# Designing a minibinder against an MmcQ/YjbR family protein

How can a small helical protein grip a surface made of strands and loops? Such a site mixes charged side chains, nonpolar ones and exposed backbone, and any polar group that gives up water on binding needs a replacement partner. The target here is an MmcQ/YjbR family DNA-binding protein from Chitinophagaceae.

Target sequence: MKFHLPYRFLLKELYPVRPVIRKMLGGYALLVDKKVFLLLREAPTNPEFNGVFIAVLPEFYDEMKIEIHNSRMEFDLDGSKNSWIFISEDLPDFKEKVIKACTLIKNNDKRIGKI

Starting minibinder, 84 residues: MYEVLKEFNEKFKDKMENLLIEFILDDVADILKEKNGGSDSVKNVTDEDIKEAFEELKDQMKSVKEEKRKELSEDFRKFVKEKQ

In silico complex, binder last:
Amino acid sequence: MKFHLPYRFLLKELYPVRPVIRKMLGGYALLVDKKVFLLLREAPTNPEFNGVFIAVLPEFYDEMKIEIHNSRMEFDLDGSKNSWIFISEDLPDFKEKVIKACTLIKNNDKRIGKI
Amino acid sequence: MYEVLKEFNEKFKDKMENLLIEFILDDVADILKEKNGGSDSVKNVTDEDIKEAFEELKDQMKSVKEEKRKELSEDFRKFVKEKQ
């Protein structure tokens, strides 16, 4: 099966940042300098969790939720509390929120990224 | 194949402590589909196919203890056999 990245529009929005893309966690992790910044998920199961997960430092989680206005769904992705903000593909402003996350990443926002 | 995975996820939801496990099972289904010529059917999926799929993904399951990973693999194998 050939590589198929969901939400490819965000690659343009991340330019000139060029992430390393790795298939993991049922989706695609985008890494910069060995840090995971984004997880892109579009899968047949659990479609309510299809969208973009943003890796954030726990101390900035609450302010990042306010800034991005993520989905209100409660979840535990990997056992790390307050480390992921989820933007559902079902949100009417999904693309706008993803572009905002990409802008923060391009501006080297220190609140985003997990080793 | 994904319909069987959806049923498995619902039946074993209490054993899945976080979304990572549920999401990784999507990768298992992708691997099994590839091993079976792109088929969505579990009819020809072998025990060895399942074992190999979980082995390929073990590095992504580092946060899951080995005994839990093997238990999940065995639960999935039994469930697939029930659906054949």
């Amino acid at each position: 099966m050939k590589f198929h990245l969901p939400y490819r529009f965000l690659l343009k929005e991340l330019y000139p940042v060029r992430p390393v893309i790795r298939k993991m966690l049922g989706g695609y992790a985008l890494l910069v300098d060995k840090k995971v910044f984004l997880l892109l998920r579009e899968a047949p199961t659990n479609p309510e969790f299809n969208g973009v997960f943003i890796a954030v430092l726990p101390e900035f989680y609450d302010e990042m939720k306010i800034e991005i206005h993520n989905s209100r769904m409660e979840f535990d992705l990997d056992g790390s509390k307050n480390s992921w903000i989820f933007i559902s593909e079902d949100l009417p402003d999904f693309k706008e929120k993803v572009i905002k996350a990409c802008t923060l990443i391009k501006n080297n926002d220190k609140r985003i990224g997990k080793i | 194949m994904y319909e069987v995975l959806k049923e498995f996820n619902e039946k074993f939801k209490d054993k899945m402590e976080n979304l990572l496990i549920e999401f990784i099972l999507d990768d298992v289904a992708d691997i099994l589909k590839e091993k079976n010529g792109g088929s969505d059917s579990v009819k020809n999926v072998t025990d060895e196919d399942i074992k190999e799929a979980f082995e390929e993904l073990k590095d992504q399951m580092k946060s899951v203890k080995e005994e839990k990973r093997k238990e999940l693999s065995e639960d999935f194998r039994k469930f697939v056999k029930e659906k054949q």

All structures and changes in binding described here are computed, not measured.

Each design makes substitutions in the binder and is compared with the reference, the best design so far. The first reference is the starting minibinder, which has no reliably predicted position on the target.

## Design 1: L5P/Q60E

L5 lies in the binder's first helix and Q60 in its third, neither with known contacts. Does L5P/Q60E make a better or a worse binder?

Result: A worse binder, by prediction. Its placement remains uncertain. Proline lacks the backbone NH that a helix uses and may disrupt the fold, but the two substitutions cannot be judged separately here.

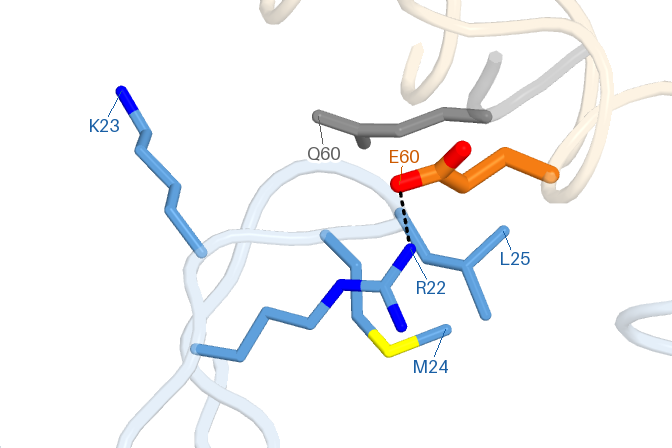
Q60E beside target R22, K23, M24 and L25, with the old side chain gray, the new one orange and target residues blue. Only one of the repeated predictions is pictured each time, with dashes for its possible hydrogen bonds; some don't hold up in repeat predictions, and the text doesn't count them.

## Design 2: F23L/I24F

F23 and I24 are nonpolar neighbours in the binder's second helix, with no established partners. Could F23L/I24F strengthen predicted binding?

Result: No, it is predicted to weaken binding. The aromatic ring in effect moves one position along, but no dependable complex emerges to explain the loss.

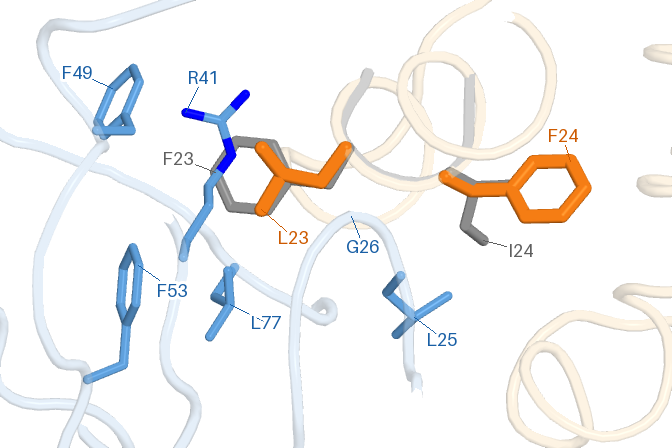
F23L/I24F with target L25, R41, F49 and L77.

## Design 3: N9P/E17D/E34K

These positions lie in the binder's first helix, the following loop and the second helix, their contacts unknown. Claim: N9P/E17D/E34K improves on the reference. Agree or disagree?

Result: Disagree; it is predicted to bind worse, and its position is unresolved. Another helical proline is a plausible cause, though a shortened acid and a reversed charge come with it.

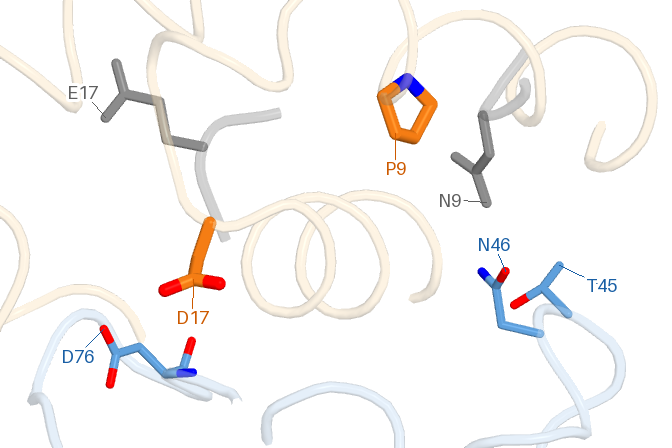
E17D and N9P with target T45, N46 and D76.

## Design 4: Y2R/F23Y

Binder Y2, early in the first helix, and F23 are aromatics without assigned contacts. How does Y2R/F23Y alter recognition of the target?

Result: Predicted recognition worsens. Both positions become more polar, but without a trustworthy placement neither can be blamed.

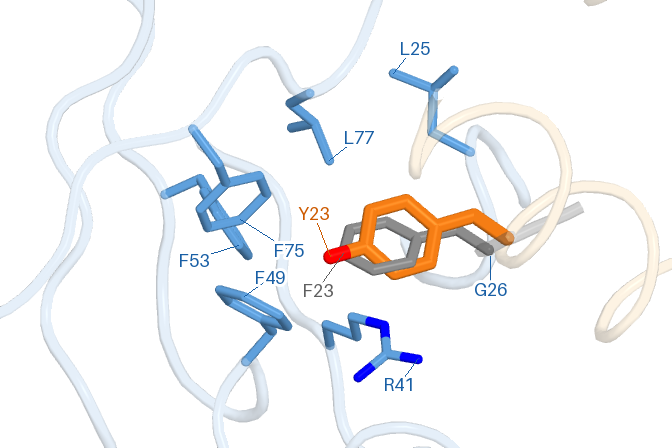
F23Y with target R41, F49, F75 and L77.

## Design 5: N18T/L19Q/E22Q

Binder N18 sits in the loop before the second helix, which holds L19 and E22. Their partners are undetermined. Is N18T/L19Q/E22Q predicted to be worse at binding than the reference?

Result: No, they are predicted to be comparable, and the reference stays. A tie between two uncertainly placed designs says little about these positions.

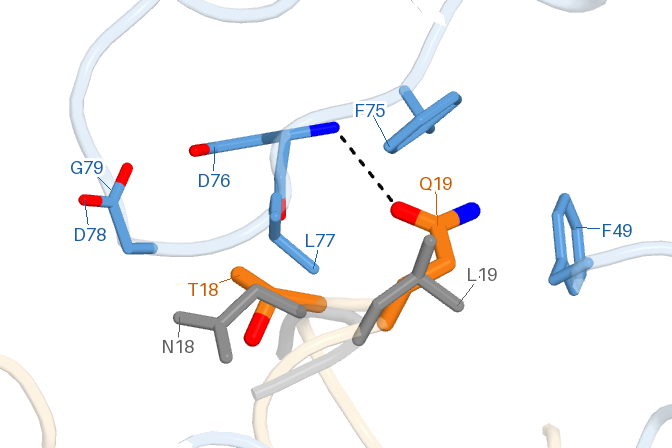
L19Q and N18T with target F49, F75, D76 and L77.

## Design 6: Y2E/L19F

This design puts an acid at binder Y2 and a ring at L19, both still without known partners. Is Y2E/L19F a better or a worse binder?

Result: A worse one, in the prediction. There is again no reliable interface from which to read a cause.

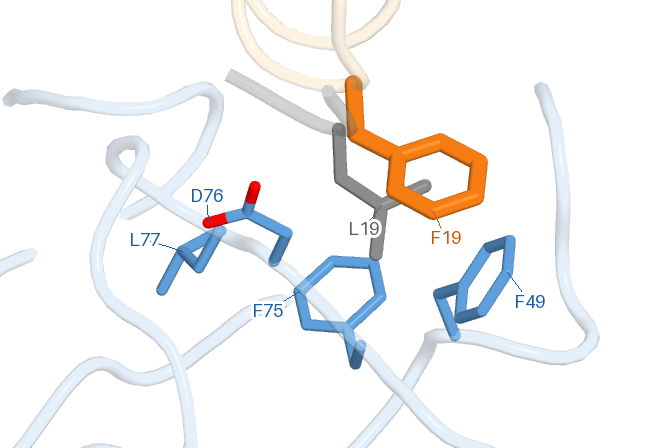
L19F with target F49, F75, D76 and L77.

## Design 7: L5A/L19Y

One binder leucine shrinks and another becomes aromatic; neither has defined contacts. Could L5A/L19Y boost computed binding?

Result: No, binding is expected to fall, and placement stays uncertain. Both designs with a ring at position 19 fare worse, but each carries a second substitution.

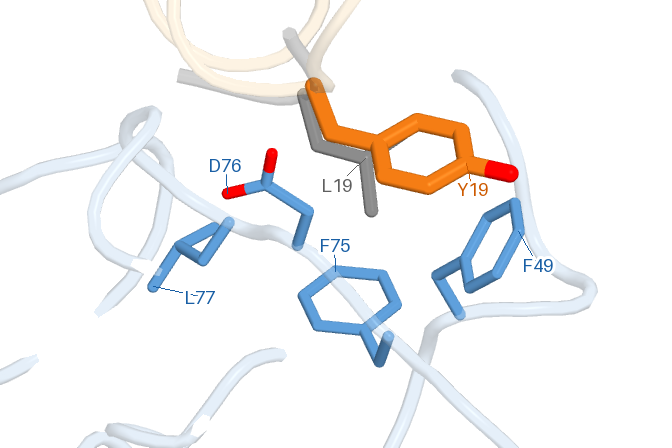
L19Y with target F49, F75, D76 and L77.

## Design 8: N18Q/E22Q/F23Y

These substitutions lengthen an amide, remove a charge and add a hydroxyl around the start of the binder's second helix, where contacts are unknown. Claim: N18Q/E22Q/F23Y beats the reference. Agree or disagree?

Result: Disagree; computed binding is worse. No settled complex shows why, and the starting design remains the reference.

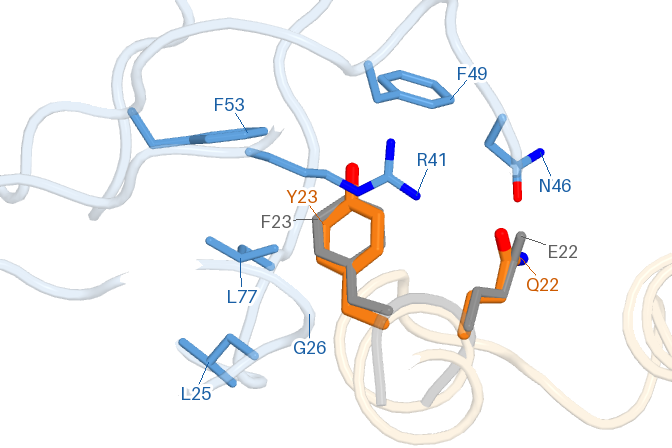
F23Y and E22Q with target R41, N46, F49 and L77.

## Design 9: L20S/Q60E

Binder L20, in the second helix, and Q60, in the third, have no established contacts. How does L20S/Q60E alter recognition?

Result: Predicted recognition improves, and this becomes the reference. The binder now has a well-defined position. S20 rests against target L25 and hydrogen-bonds to the backbone of target L77 through both its own backbone and its hydroxyl. E60 lies against target K23 and M24, bonding to the M24 backbone.

Small or polar groups may suit this exposed backbone, and an acid complements the nearby lysine. Neither substitution earns sole credit. Q60E also appears in design 1, where proline may mask any benefit.

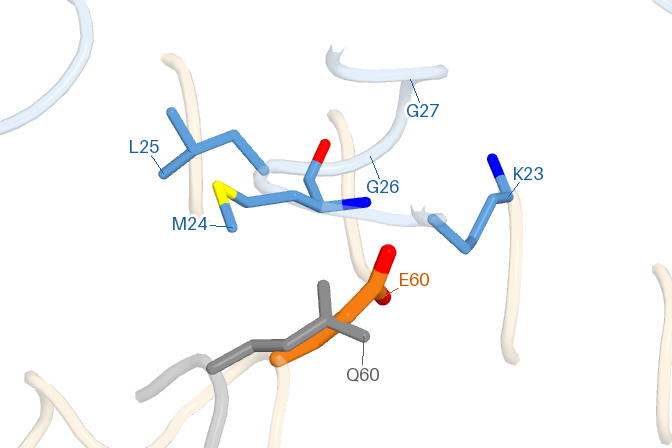
Q60E with target K23, M24, L25 and G26.

## Design 10: S20A/I24L/E60Q

Binder S20 bonds to target L77, I24 touches target L25, and E60 meets target K23 and M24. Is S20A/I24L/E60Q expected to be worse at binding than the reference?

Result: Yes, it is predicted to be worse. A20 keeps only the bond between backbones, L24 has no lasting contact, and Q60 merely grazes target K23, M24 and L25. These conservative substitutions seem to loosen several attachments at once.

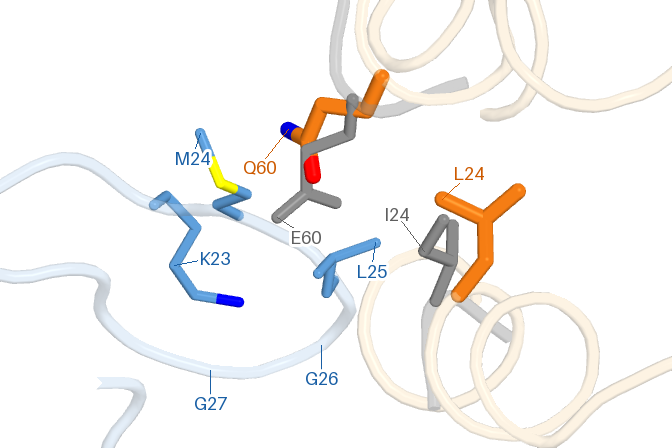
E60Q and I24L with target K23, M24 and L25.

## Design 11: D26Y

D26, in the binder's second helix, forms a salt bridge with target R41, touches target A43 and T45, and hydrogen-bonds to T45. Does D26Y give a better or a worse binder?

Result: A worse binder, as modelled. Y26 only brushes target T45. Binder F23 gains contact with target N46, while binder L5 loses T45. The ring probably offers too little here to repay the lost salt bridge and hydrogen bond.

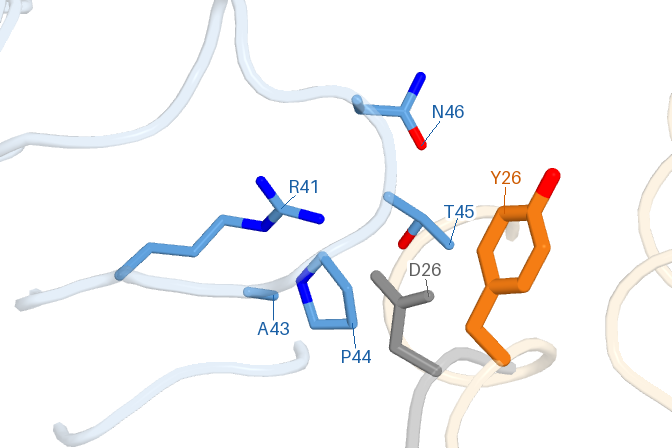
D26Y with target R41, A43, T45 and N46.

## Design 12: L5V/N9R/M61Y

Binder L5 rests on target T45, which N9 just grazes. M61, in the loop after the third helix, has no persistent contact. Could L5V/N9R/M61Y strengthen modelled binding?

Result: Yes, it is predicted to, and it becomes the reference. V5 and R9 make no lasting contacts, but Y61 lies against target L25 and hydrogen-bonds to the target G26 backbone.

The interface also shifts. Binder E60 gains a backbone bond with target L25, and binder F23 meets target N46. Binder Y2 and K6 leave target P44 and T45, respectively, and S20 loses its hydroxyl bond. Y61 is the likeliest contributor, though it is not isolated here.

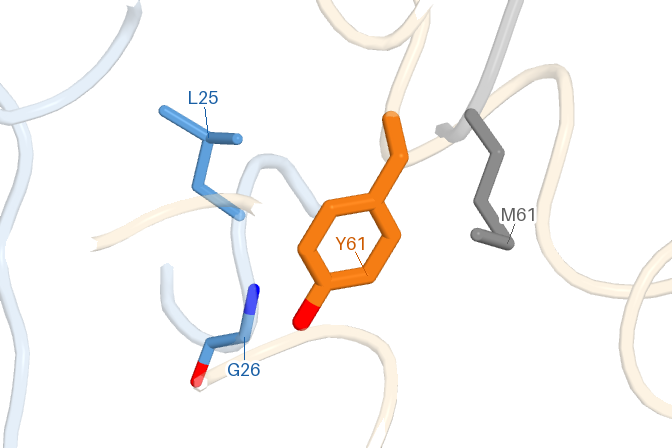
M61Y with target L25 and G26.

## Design 13: N18Y

The binder's loop residue N18 nestles against target D76, L77 and D78. Claim: N18Y is predicted to bind better than the reference. Agree or disagree?

Result: Disagree; predicted binding is worse. Y18 keeps those neighbours and reaches target G79, and binder S20 regains its hydroxyl bond. The contacts do not explain the loss, though a bulky ring may suit this acidic loop poorly.

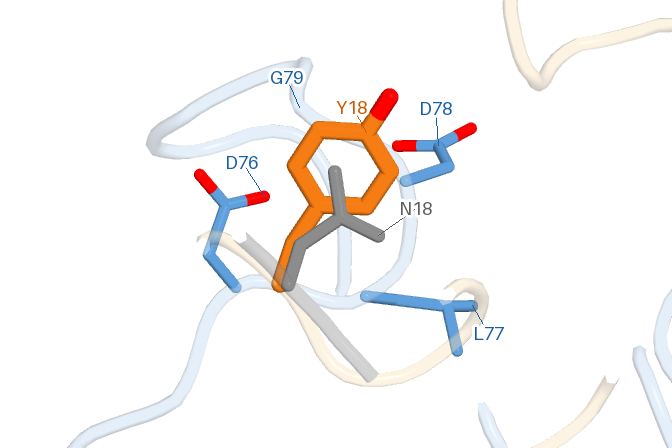
N18Y with target D76, L77, D78 and G79.

## Design 14: Y61A

Binder Y61 touches target L25 and bonds to the target G26 backbone. How does Y61A alter recognition?

Result: Predicted recognition worsens greatly. A61 holds no contact, and binder F23 loses target N46. Binder S20 regains its hydroxyl bond and its contact with target L25, and binder E22 bonds to target N46, yet these do not compensate. This single substitution shows that the tyrosine matters, probably by combining nonpolar contact with a hydrogen bond.

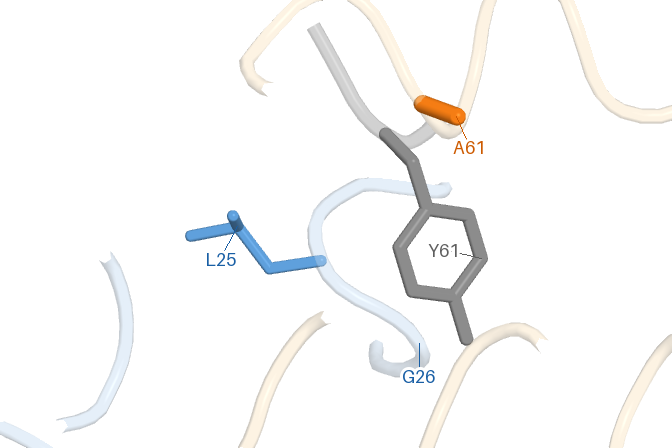
Y61A with target L25 and G26.

## Design 15: S20A/E60Q/Y61R

Binder S20 pairs with the target L77 backbone, while E60 and Y61 together hold the target stretch from K23 to G26. Is S20A/E60Q/Y61R predicted to be worse at binding than the reference?

Result: Yes, far worse by prediction. A20 keeps its backbone bond and touches target D78. Q60 touches target M24 and bonds to the L25 backbone but loses K23 and G26, and R61 finds no stable partner.

Binder Y2 and R9 pick up target P44 and T45, while binder F23 and D26 lose packing on N46 and T45. Losing the tyrosine probably contributes, and an added positive charge may be unwelcome near target R22 and K23.

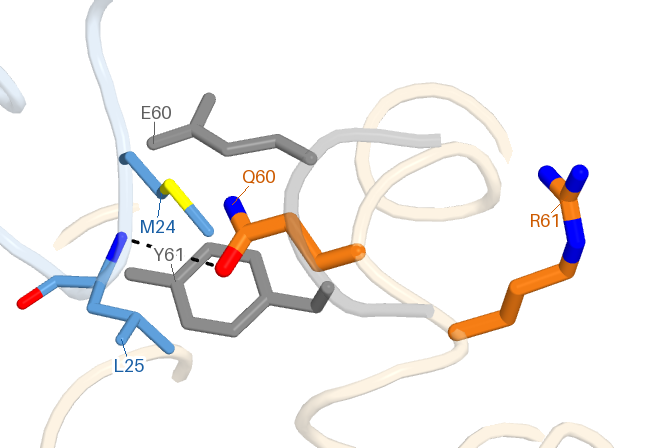
E60Q and Y61R with target M24 and L25, the old binder laid onto the new pose.

## Design 16: D26Y

In the current reference, binder D26 touches and hydrogen-bonds to target T45, with no salt bridge to R41. Does D26Y make this a better or a worse binder?

Result: A far better binder, by prediction, and the new reference. Y26 settles against target T45, and binder E22 gains a hydrogen bond to target N46.

Unlike in design 11, there is no salt bridge to sacrifice and the ring makes firm contact. That may explain the reversal, although these modest contact changes hardly account for its size.

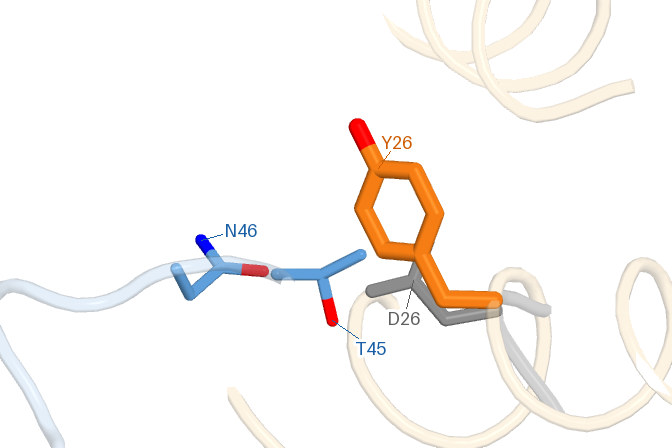
D26Y with target T45 and N46.

## Design 17: N18S

Binder N18 still lies against target D76, L77 and D78. Could N18S boost predicted binding?

Result: No, it is predicted to reduce binding. S18 touches target D76 and D78 but not L77, and binder L19 loses its packing on D76. With tyrosine also faring worse, asparagine seems well sized for this loop.

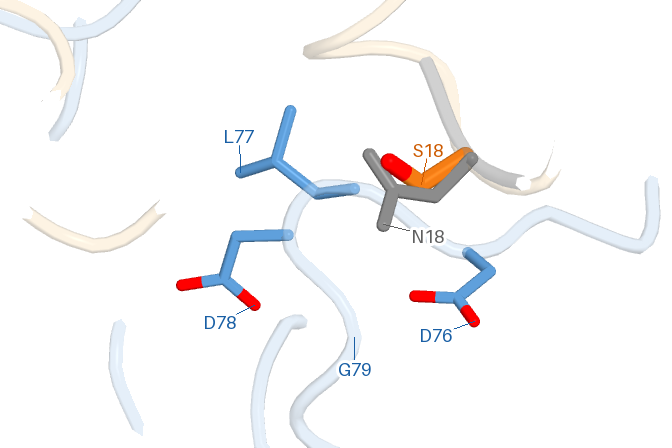
N18S with target D76, L77, D78 and G79.

## Design 18: Y2L/R9H/Y61F

Binder Y2 rests on target T45, R9 skims target N46, and Y61 engages target L25 and G26. Claim: Y2L/R9H/Y61F improves on the reference. Agree or disagree?

Result: Disagree; it is predicted to bind far worse and can no longer be placed reliably. Phenylalanine lacks the hydroxyl that bonds to target G26, a plausible cause, but the other two substitutions may share the blame.

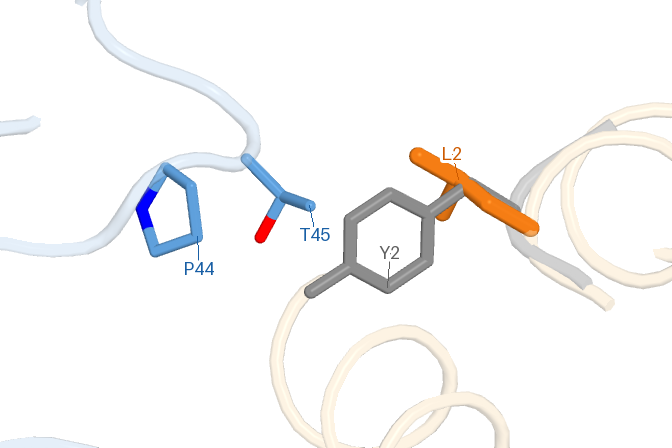
Y2L with target P44 and T45, the variant laid onto the earlier design's pose.

## What this target wants

The best overall is design 16, carrying L5V/N9R/L20S/D26Y/Q60E/M61Y. It has a confidently modelled interface and is predicted to bind far better than the start.

Final sequence: MYEVVKEFREKFKDKMENLSIEFILYDVADILKEKNGGSDSVKNVTDEDIKEAFEELKDEYKSVKEEKRKELSEDFRKFVKEKQ

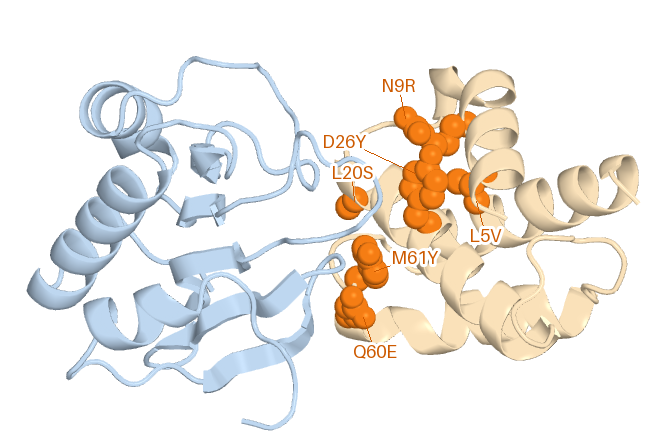
The whole final complex, target pale blue and binder pale orange, with side chains that differ from the start as orange spheres.

At target K23 to G26, the predictions favor an acid followed by a tyrosine. Binder E60 forms a salt bridge with K23 and bonds to the L25 and G26 backbone, while Y61 covers L25 and also bonds to G26. Binder K62 sits near the like-charged target R22, a possible repulsion left untested.

At target F75 to D78, they favor a medium-sized amide at binder position 18, and serine at 20, whose backbone pairs with L77. Between them, nonpolar L19 meets target F49, F75, D76 and L77 and bonds to the D76 backbone.

At target R41 to N46, they favor binder F23 against R41, N46 and nearby L77, a hydrogen-bonding E22 facing N46, and tyrosines at 2 and 26 against T45. Support for positions 2, 19, 20, 22 and 23 comes only from modelled contacts and combined substitutions.

The predictions argue against replacing binder Y61, against making N18 much larger or smaller and, more tentatively, against neutralizing E60 or putting proline in the first helix. They favor Y26 only in the later background, where the aspartate it replaces no longer pairs with target R41.